# Editing a helical minibinder against a response regulatory domain

The surface this binder covers belongs to a bacterial response regulatory domain-containing protein. It consists of the exposed face of a helix, largely nonpolar in the middle and charged at the ends, together with neighboring loops and the start of another helix. The 88-residue minibinder lays its second and fourth helices across this patch.

Target sequence: MKTILIVEDERAIAALLSTVLEDEGYRVVMATNGREGLTRLAESLPNLILCDVMMPLLDGIEMCRTLQTNPAYRSVPIVLMTAARRSFSRDHCNYATVLYKPFELDRLLETVAHLIGGTDS

Starting binder: DLEALRARLDAALAMPDPNRALILILEALFEYAERARQARARAEADEREVQEGFRILADAIRERLRRGGLTEKHAELGREYLERIRRQ

Structure prediction before any mutation:
């Protein structure tokens, strides 16, 4: 069973994404900010991280950069979610892709399946 | 554009799988809320129309809940989103 960590400060959004992903057979762990996200990672290694960029305390880019310093986490794909329409440098965060809000939930499911559902075609 | 929203919600309510129907309604709400937030941030929102859209979405969620057939998890999600709409 594949595990997804969702880092999202808006509870209703986190709950919706969790429900949609659990319906697809994923296990979901939730965190409400980057600091809690790091705590959850120390408890259990996910197969994918779905992370909002704009968060108080520790934003999604800084969380991603922190994760890059630990070899255990460097292979875990990170998908960023943001309303901001700007490019994000991969020099400090090698994120897999960005989902720009508003995005369709089917687009989210396709993205997750592509990254952790097996081999590319 | 409230007409397009109503049509989308009517189509979602017609889905035979109740849990999938709720997810489609909540997807519409997810998109609507973000567009409303963006319009408000740009001082371009018609608040009367924005609130009417949230009322339409809340009605669709309540109807889906009333029809039953949802898992406990989906029913709880629907109730959580109704509470969120009240705070909009």
């Amino acid at each position: 069973m594949k595990t997804i960590l969702i880092v999202e400060d808006e509870r209703a959004i986190a709950a919706l994404l969790s429900t949609v992903l659990e319906d697809e057979g994923y296990r979901v762990v939730m965190a409400t900010n980057g600091r809690e996200g790091l705590t959850r990672l120390a408890e259990s290694l996910p197969n994918l991280i779905l992370c909002d960029v704009m968060m108080p305390l520790l934003d999604g880019i800084e969380m991603c950069r922190t994760l890059q310093t630990n070899p255990a986490y460097r292979s875990v794909p990170i998908v960023l979610m943001t309303a901001a329409r700007r490019s994000f440098s991969r020099d400090h965060c090698n994120y897999a892709t960005v989902l720009y809000k508003p995005f369709e939930l089917d687009r989210l499911l396709e993205t997750v399946a592509h990254l952790i559902g097996g081999t590319d075609s | 554009d409230l007409e397009a929203l109503r049509a989308r919600l009517d189509a979602a309510l017609a889905m035979p799988d109740p849990n999938r129907a709720l997810i489609l309604i909540l997807e519409a709400l997810f998109e609507y809320a973000e567009r409303a937030r963006q319009a408000r941030a740009r001082a371009e929102a018609d608040e009367r129309e924005v609130q009417e859209g949230f009322r339409i979405l809340a009605d669709a969620i309540r109807e889906r809940l009333r029809r039953g057939g949802l898992t406990e998890k989906h029913a709880e999600l629907g109730r959580e989103y109704l509470e969120r709409i009240r705070r909009q």

Binder helix 4 follows the target from E10 and R11, past A12, A15, L16 and T19, to the acidic E22 and D23. Binder helix 2 covers target L16 and V20 and the stretch from K101 to L105.

All structures here are models of the target–binder complex, and every binding outcome is a prediction drawn from them. Each mutant is built on and compared with the incumbent, the best design so far.

## R20->N + E80->W

With R20->N + E80->W, predicted affinity falls sharply. In the starting binder, R20 on helix 2 only grazes target D106, while E80 on helix 4 forms a salt bridge with target R11 and rests against A12.

The mutant cannot be placed reliably on the target, so its contacts are unknown. Trading a charge pair for a bulky indole is a plausible cost, but the two edits cannot be judged separately. The starting design remains the incumbent.

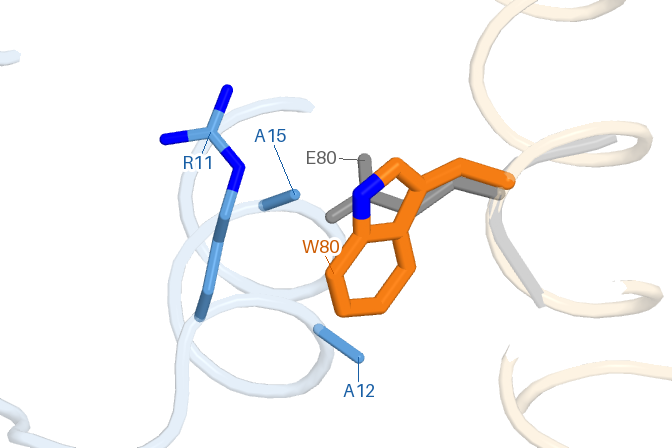
E80->W near target R11, A12 and A15, overlaid on the earlier design's pose, with the old side chain gray, the new one orange and target residues blue. The close-ups each come from a single predicted structure, whose polar contacts are dashed; only those that persist from model to model count as bonds in the text.

## E31->Y

The mutant E31->Y is far inferior by the score. Binder E31, on helix 2, sits just within reach of the target loop at P102, F103 and E104. With tyrosine there, the model finds no convincing binding arrangement. The ring may be too large for the space beside this loop, and the edit is dropped.

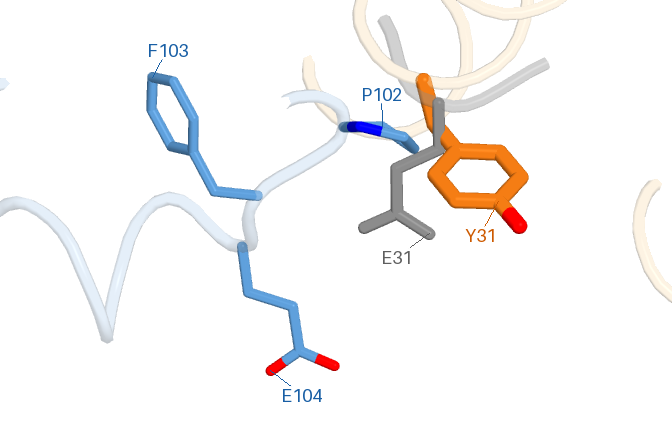
E31->Y beside target P102, F103 and E104.

## K73->S + L77->F

Combining K73->S + L77->F on helix 4 makes predicted affinity fall steeply. Binder K73 lies against target T19 and pairs with the charge of E22, while binder L77 nestles among target A15, L16 and T19.

No dependable complex emerges for the mutant. Serine cannot supply the salt bridge, and phenylalanine may crowd the target helix, so either edit could be responsible. Neither is kept.

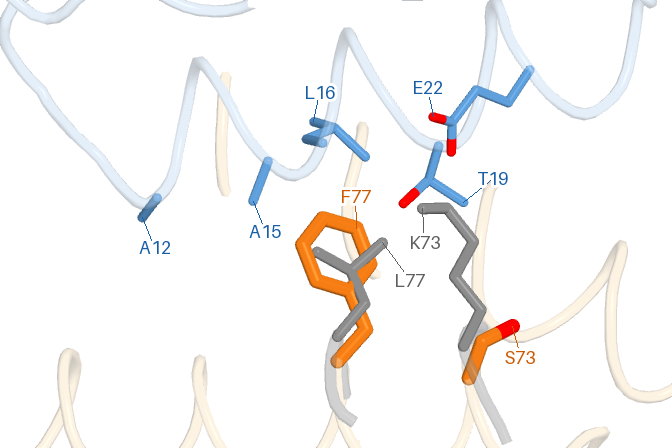
K73->S + L77->F facing target A12, A15, L16, T19 and E22.

## F30->Y + Y81->F

With F30->Y + Y81->F, predicted affinity rises. On binder helix 2, F30 touches target L16 and F103, whereas Y30 touches I13 and F103. On helix 4, Y81 contacts target A12 and L16 and hydrogen-bonds to the A12 backbone. F81 gives up that bond, keeps both nonpolar contacts and also reaches target I13.

Both rings now engage I13, which suggests a better fit over the hydrophobic center of the site, although this comparison cannot divide the credit. The double mutant becomes the incumbent.

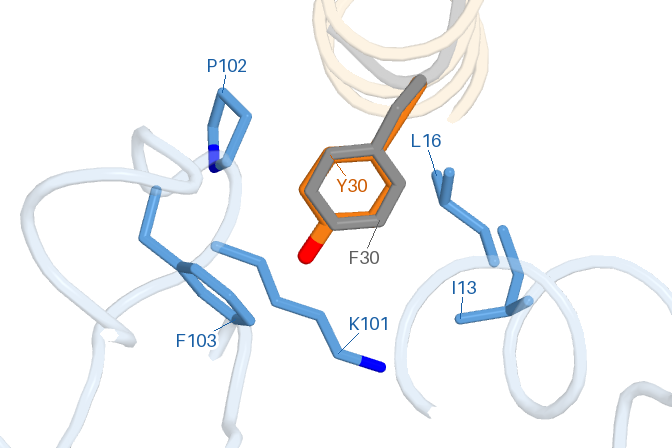
F30->Y among target I13, L16, K101, P102 and F103.

## I23->V + F81->M

The pair I23->V + F81->M proves far inferior by the score. In the incumbent, I23 on helix 2 meets target V20, and F81 covers target A12, I13 and L16. The mutant's placement is too uncertain to describe.

Both edits keep nonpolar character, but valine is shorter than isoleucine, and methionine replaces a rigid ring with a flexible chain. Shape therefore seems to matter at one or both positions. The binder retains I23 and F81.

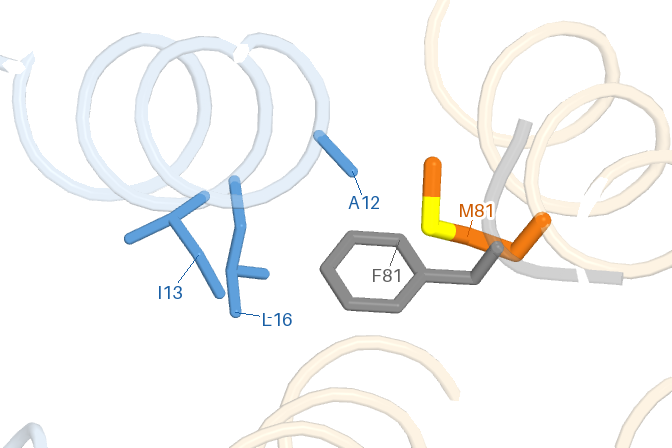
F81->M opposite target A12, I13 and L16.

## K73->Y

On its own, K73->Y brings a large fall in predicted affinity. The tyrosine hydrogen-bonds to target T19, but the lysine's salt bridge with target E22 is gone.

Contacts also shift along binder helix 2. I23 moves from target V20 to T19, and E27 gains target V20 while losing its hydrogen bond to the L105 backbone. Binder Y30 picks up target L16, and binder E31 leaves target P102. The lost charge pair and this rearrangement probably outweigh the new contacts, so K73 stays.

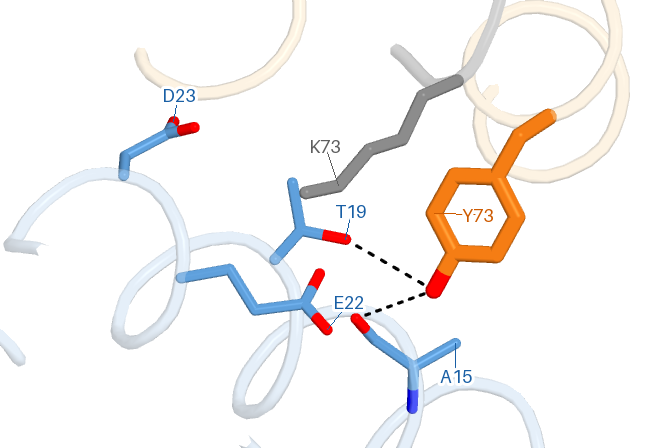
K73->Y with target A15, T19, E22 and D23.

## R87->M

After R87->M, predicted affinity is essentially unchanged. Neither arginine nor methionine holds a lasting contact with the target from this position at the end of helix 4, which fits the lack of effect. The incumbent keeps R87.

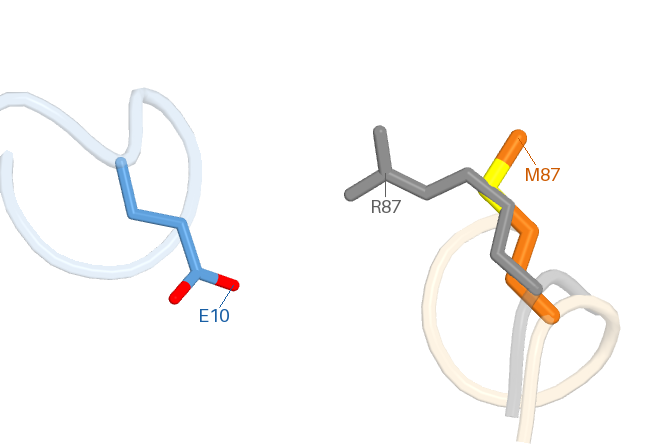
R87->M shown with target E10.

## R37->V

The edit R37->V leaves the design level with the incumbent by the score. Binder R37, on helix 2, only brushes target A83, and valine makes no persistent contact. So marginal an interaction apparently contributes little. The edit is not carried forward.

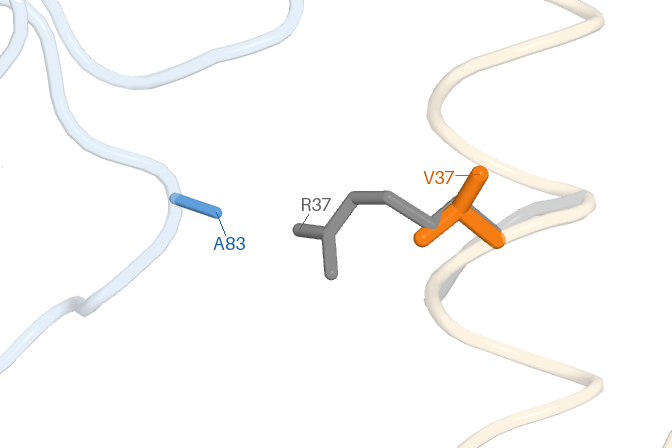
R37->V shown with target A83.

## R84->F

With R84->F, predicted affinity rises strongly. Binder R84, on helix 4, lies along target E10 and forms a salt bridge with it. Phenylalanine still touches E10 and also covers target A12, while binder R87 takes over the salt bridge to E10.

The likely advantage is that the binder buries more nonpolar surface without leaving the target's acid unpaired. It also shows that a residue that is idle in one design, as R87 is before this edit, can find a role when a neighbor changes. This mutant is the new incumbent.

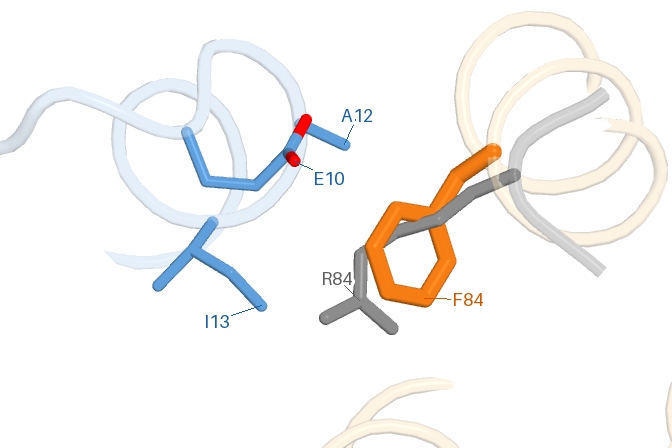
R84->F next to target E10, A12 and I13.

## L77->V

For L77->V, predicted affinity holds about steady. Binder L77 reaches target A15, L16 and T19, and the shorter valine keeps A15 and L16. Contact with those nonpolar residues seems to be sufficient at this position. With no clear gain, L77 remains.

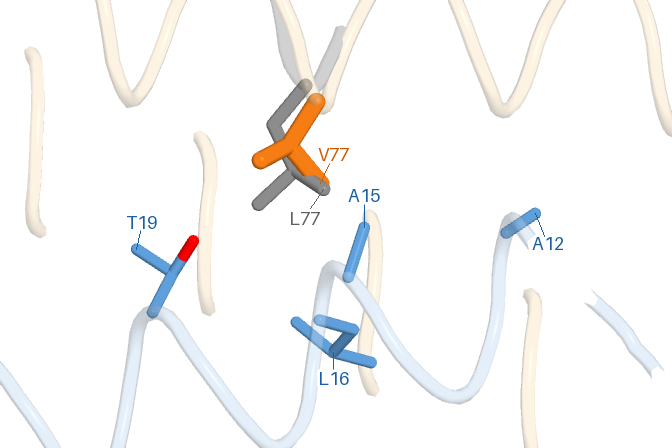
L77->V facing target A12, A15, L16 and T19.

## E31->Q

The mutant E31->Q is superior by the score. Binder E31 rests against target P102, and glutamine preserves that contact while adding a hydrogen bond to the backbone of target F103.

Glutamine is about the size of glutamate, but its amide can donate a hydrogen bond, which a carboxylate cannot. Removing a negative charge near target E104 may help too, though tyrosine also removes it and fares badly, so size and geometry probably matter. Q31 joins the incumbent.

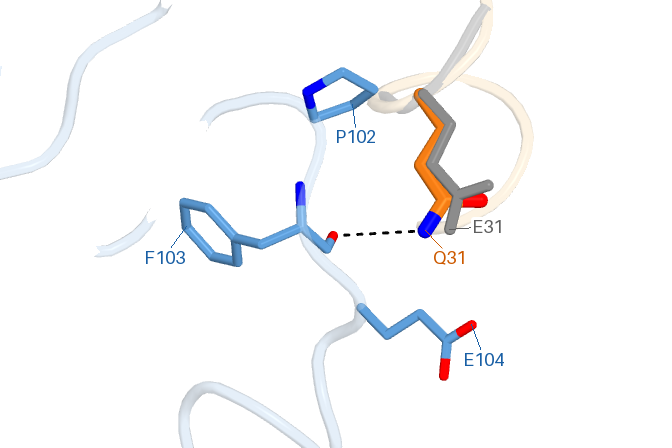
E31->Q beside target P102, F103 and E104.

## E34->D + Q38->E

When E34->D + Q38->E are made on helix 2, predicted affinity falls. Binder D34 touches target K101 and P102, as E34 does. Binder Q38 leans on target A83 and hydrogen-bonds to the K101 backbone, whereas E38 loses the bond and only skims A83.

The contacts point toward the loss of the amide at position 38, but a cost from shortening position 34 cannot be excluded. Both edits are set aside.

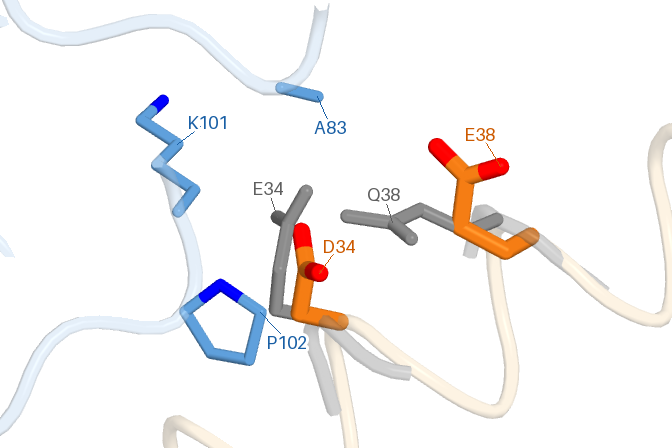
E34->D + Q38->E near target A83, K101 and P102.

## Y30->F

The reversion Y30->F makes little difference to predicted affinity. In the incumbent, Y30 contacts target I13, P102 and F103 and hydrogen-bonds to the F103 backbone. Phenylalanine loses the bond and exchanges P102 for L16, while binder F81 slips off target I13.

The hydroxyl thus appears dispensable. This hints that Y81->F supplies the earlier gain, although the binder has since changed elsewhere. Y30 is retained.

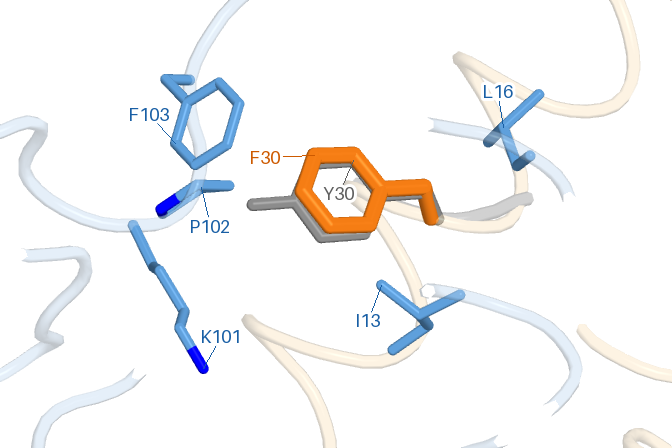
Y30->F among target I13, L16, K101, P102 and F103.

## L77->S

The edit L77->S gives a design that is inferior by the score. Serine scarcely reaches target A15, L16 and T19, all of which leucine contacts, and binder Q38 also loses its hold on target A83.

Since valine is tolerated here, the probable explanation is that serine is too small and polar to cover this hydrophobic patch. The incumbent keeps its leucine.

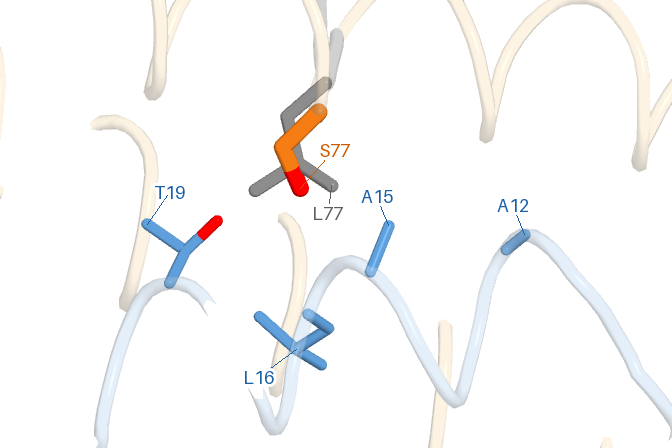
L77->S facing target A12, A15, L16 and T19.

## Y30->I

With Y30->I, predicted affinity stays roughly where it is. Isoleucine touches only target L16, giving up the tyrosine's contacts with I13, P102 and F103, including the backbone hydrogen bond. Binder Q38 again parts from target A83. The contacts do not explain why these losses cost so little, and the incumbent stands.

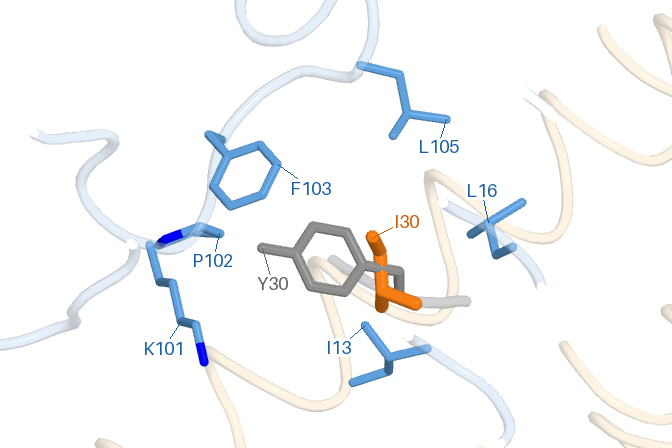
Y30->I with target I13, L16, K101, P102, F103 and L105.

## K73->R + F84->Y

The mutant K73->R + F84->Y is on a par with the incumbent by the score. Binder K73 touches target T19 and, in this design, forms salt bridges with E22 and D23. Arginine keeps T19 and the E22 bridge and also lies against E22, but no longer pairs with D23. Binder Y84 covers target E10 and A12 just as F84 does.

Preserving the positive charge and the aromatic ring plausibly preserves their roles. Neither edit is adopted.

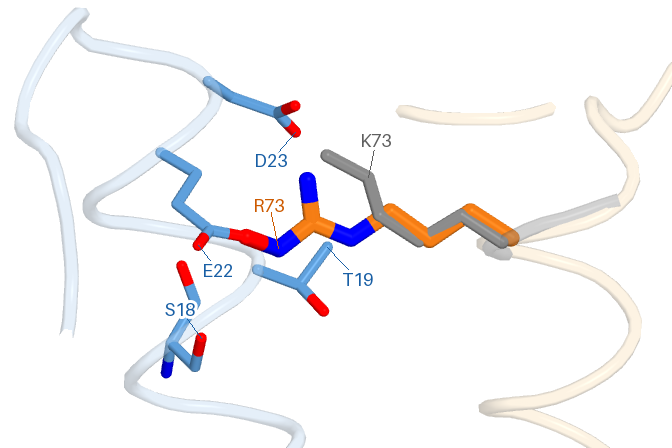
K73->R near target S18, T19, E22 and D23.

## The design with F30->Y + E31->Q + Y81->F + R84->F

The best design overall carries these four edits. It is far superior to the starting binder by the score, and its interface is modeled with confidence.

Final binder: DLEALRARLDAALAMPDPNRALILILEALYQYAERARQARARAEADEREVQEGFRILADAIRERLRRGGLTEKHAELGREFLEFIRRQ

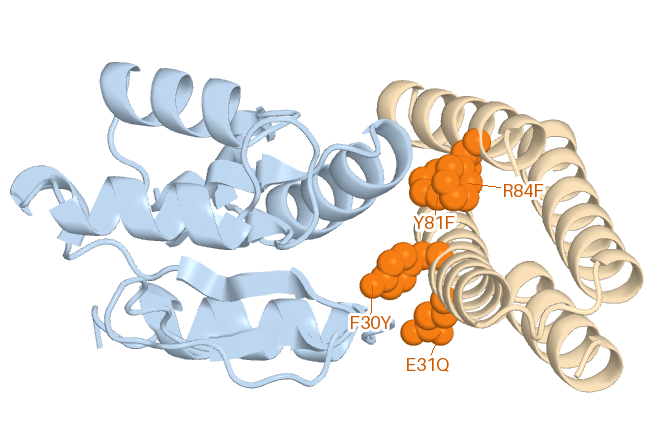
The whole final complex, with the target pale blue, the binder pale orange and the side chains that differ from the start as orange spheres.

## What this target wants from a binder

The predictions favor a nonpolar ridge on binder helix 4, laid over target A12, I13, A15 and L16. It uses leucine or valine at position 77, phenylalanine at 81 and an aromatic ring at 84, where phenylalanine gives the largest predicted gain. Positive side chains flank the ridge, with lysine or arginine at binder position 73 facing target E22, and binder R87 facing target E10.

On helix 2, the favored design offers neutral amides to the target's loop backbone, binder Q31 to target F103 and binder Q38 to target K101. Position 30 is permissive, accepting tyrosine, phenylalanine or isoleucine. Binder I23 and L26 cover target V20 and L16, while binder E27 and H74 hydrogen-bond to the target's L105 backbone and D23, respectively, though none of these four is tested alone.

The predictions argue against tyrosine at binder positions 31 and 73 and against serine at 77. They also disfavor R20->N + E80->W, K73->S + L77->F, I23->V + F81->M and E34->D + Q38->E, with the caution that each of these is judged only as a pair.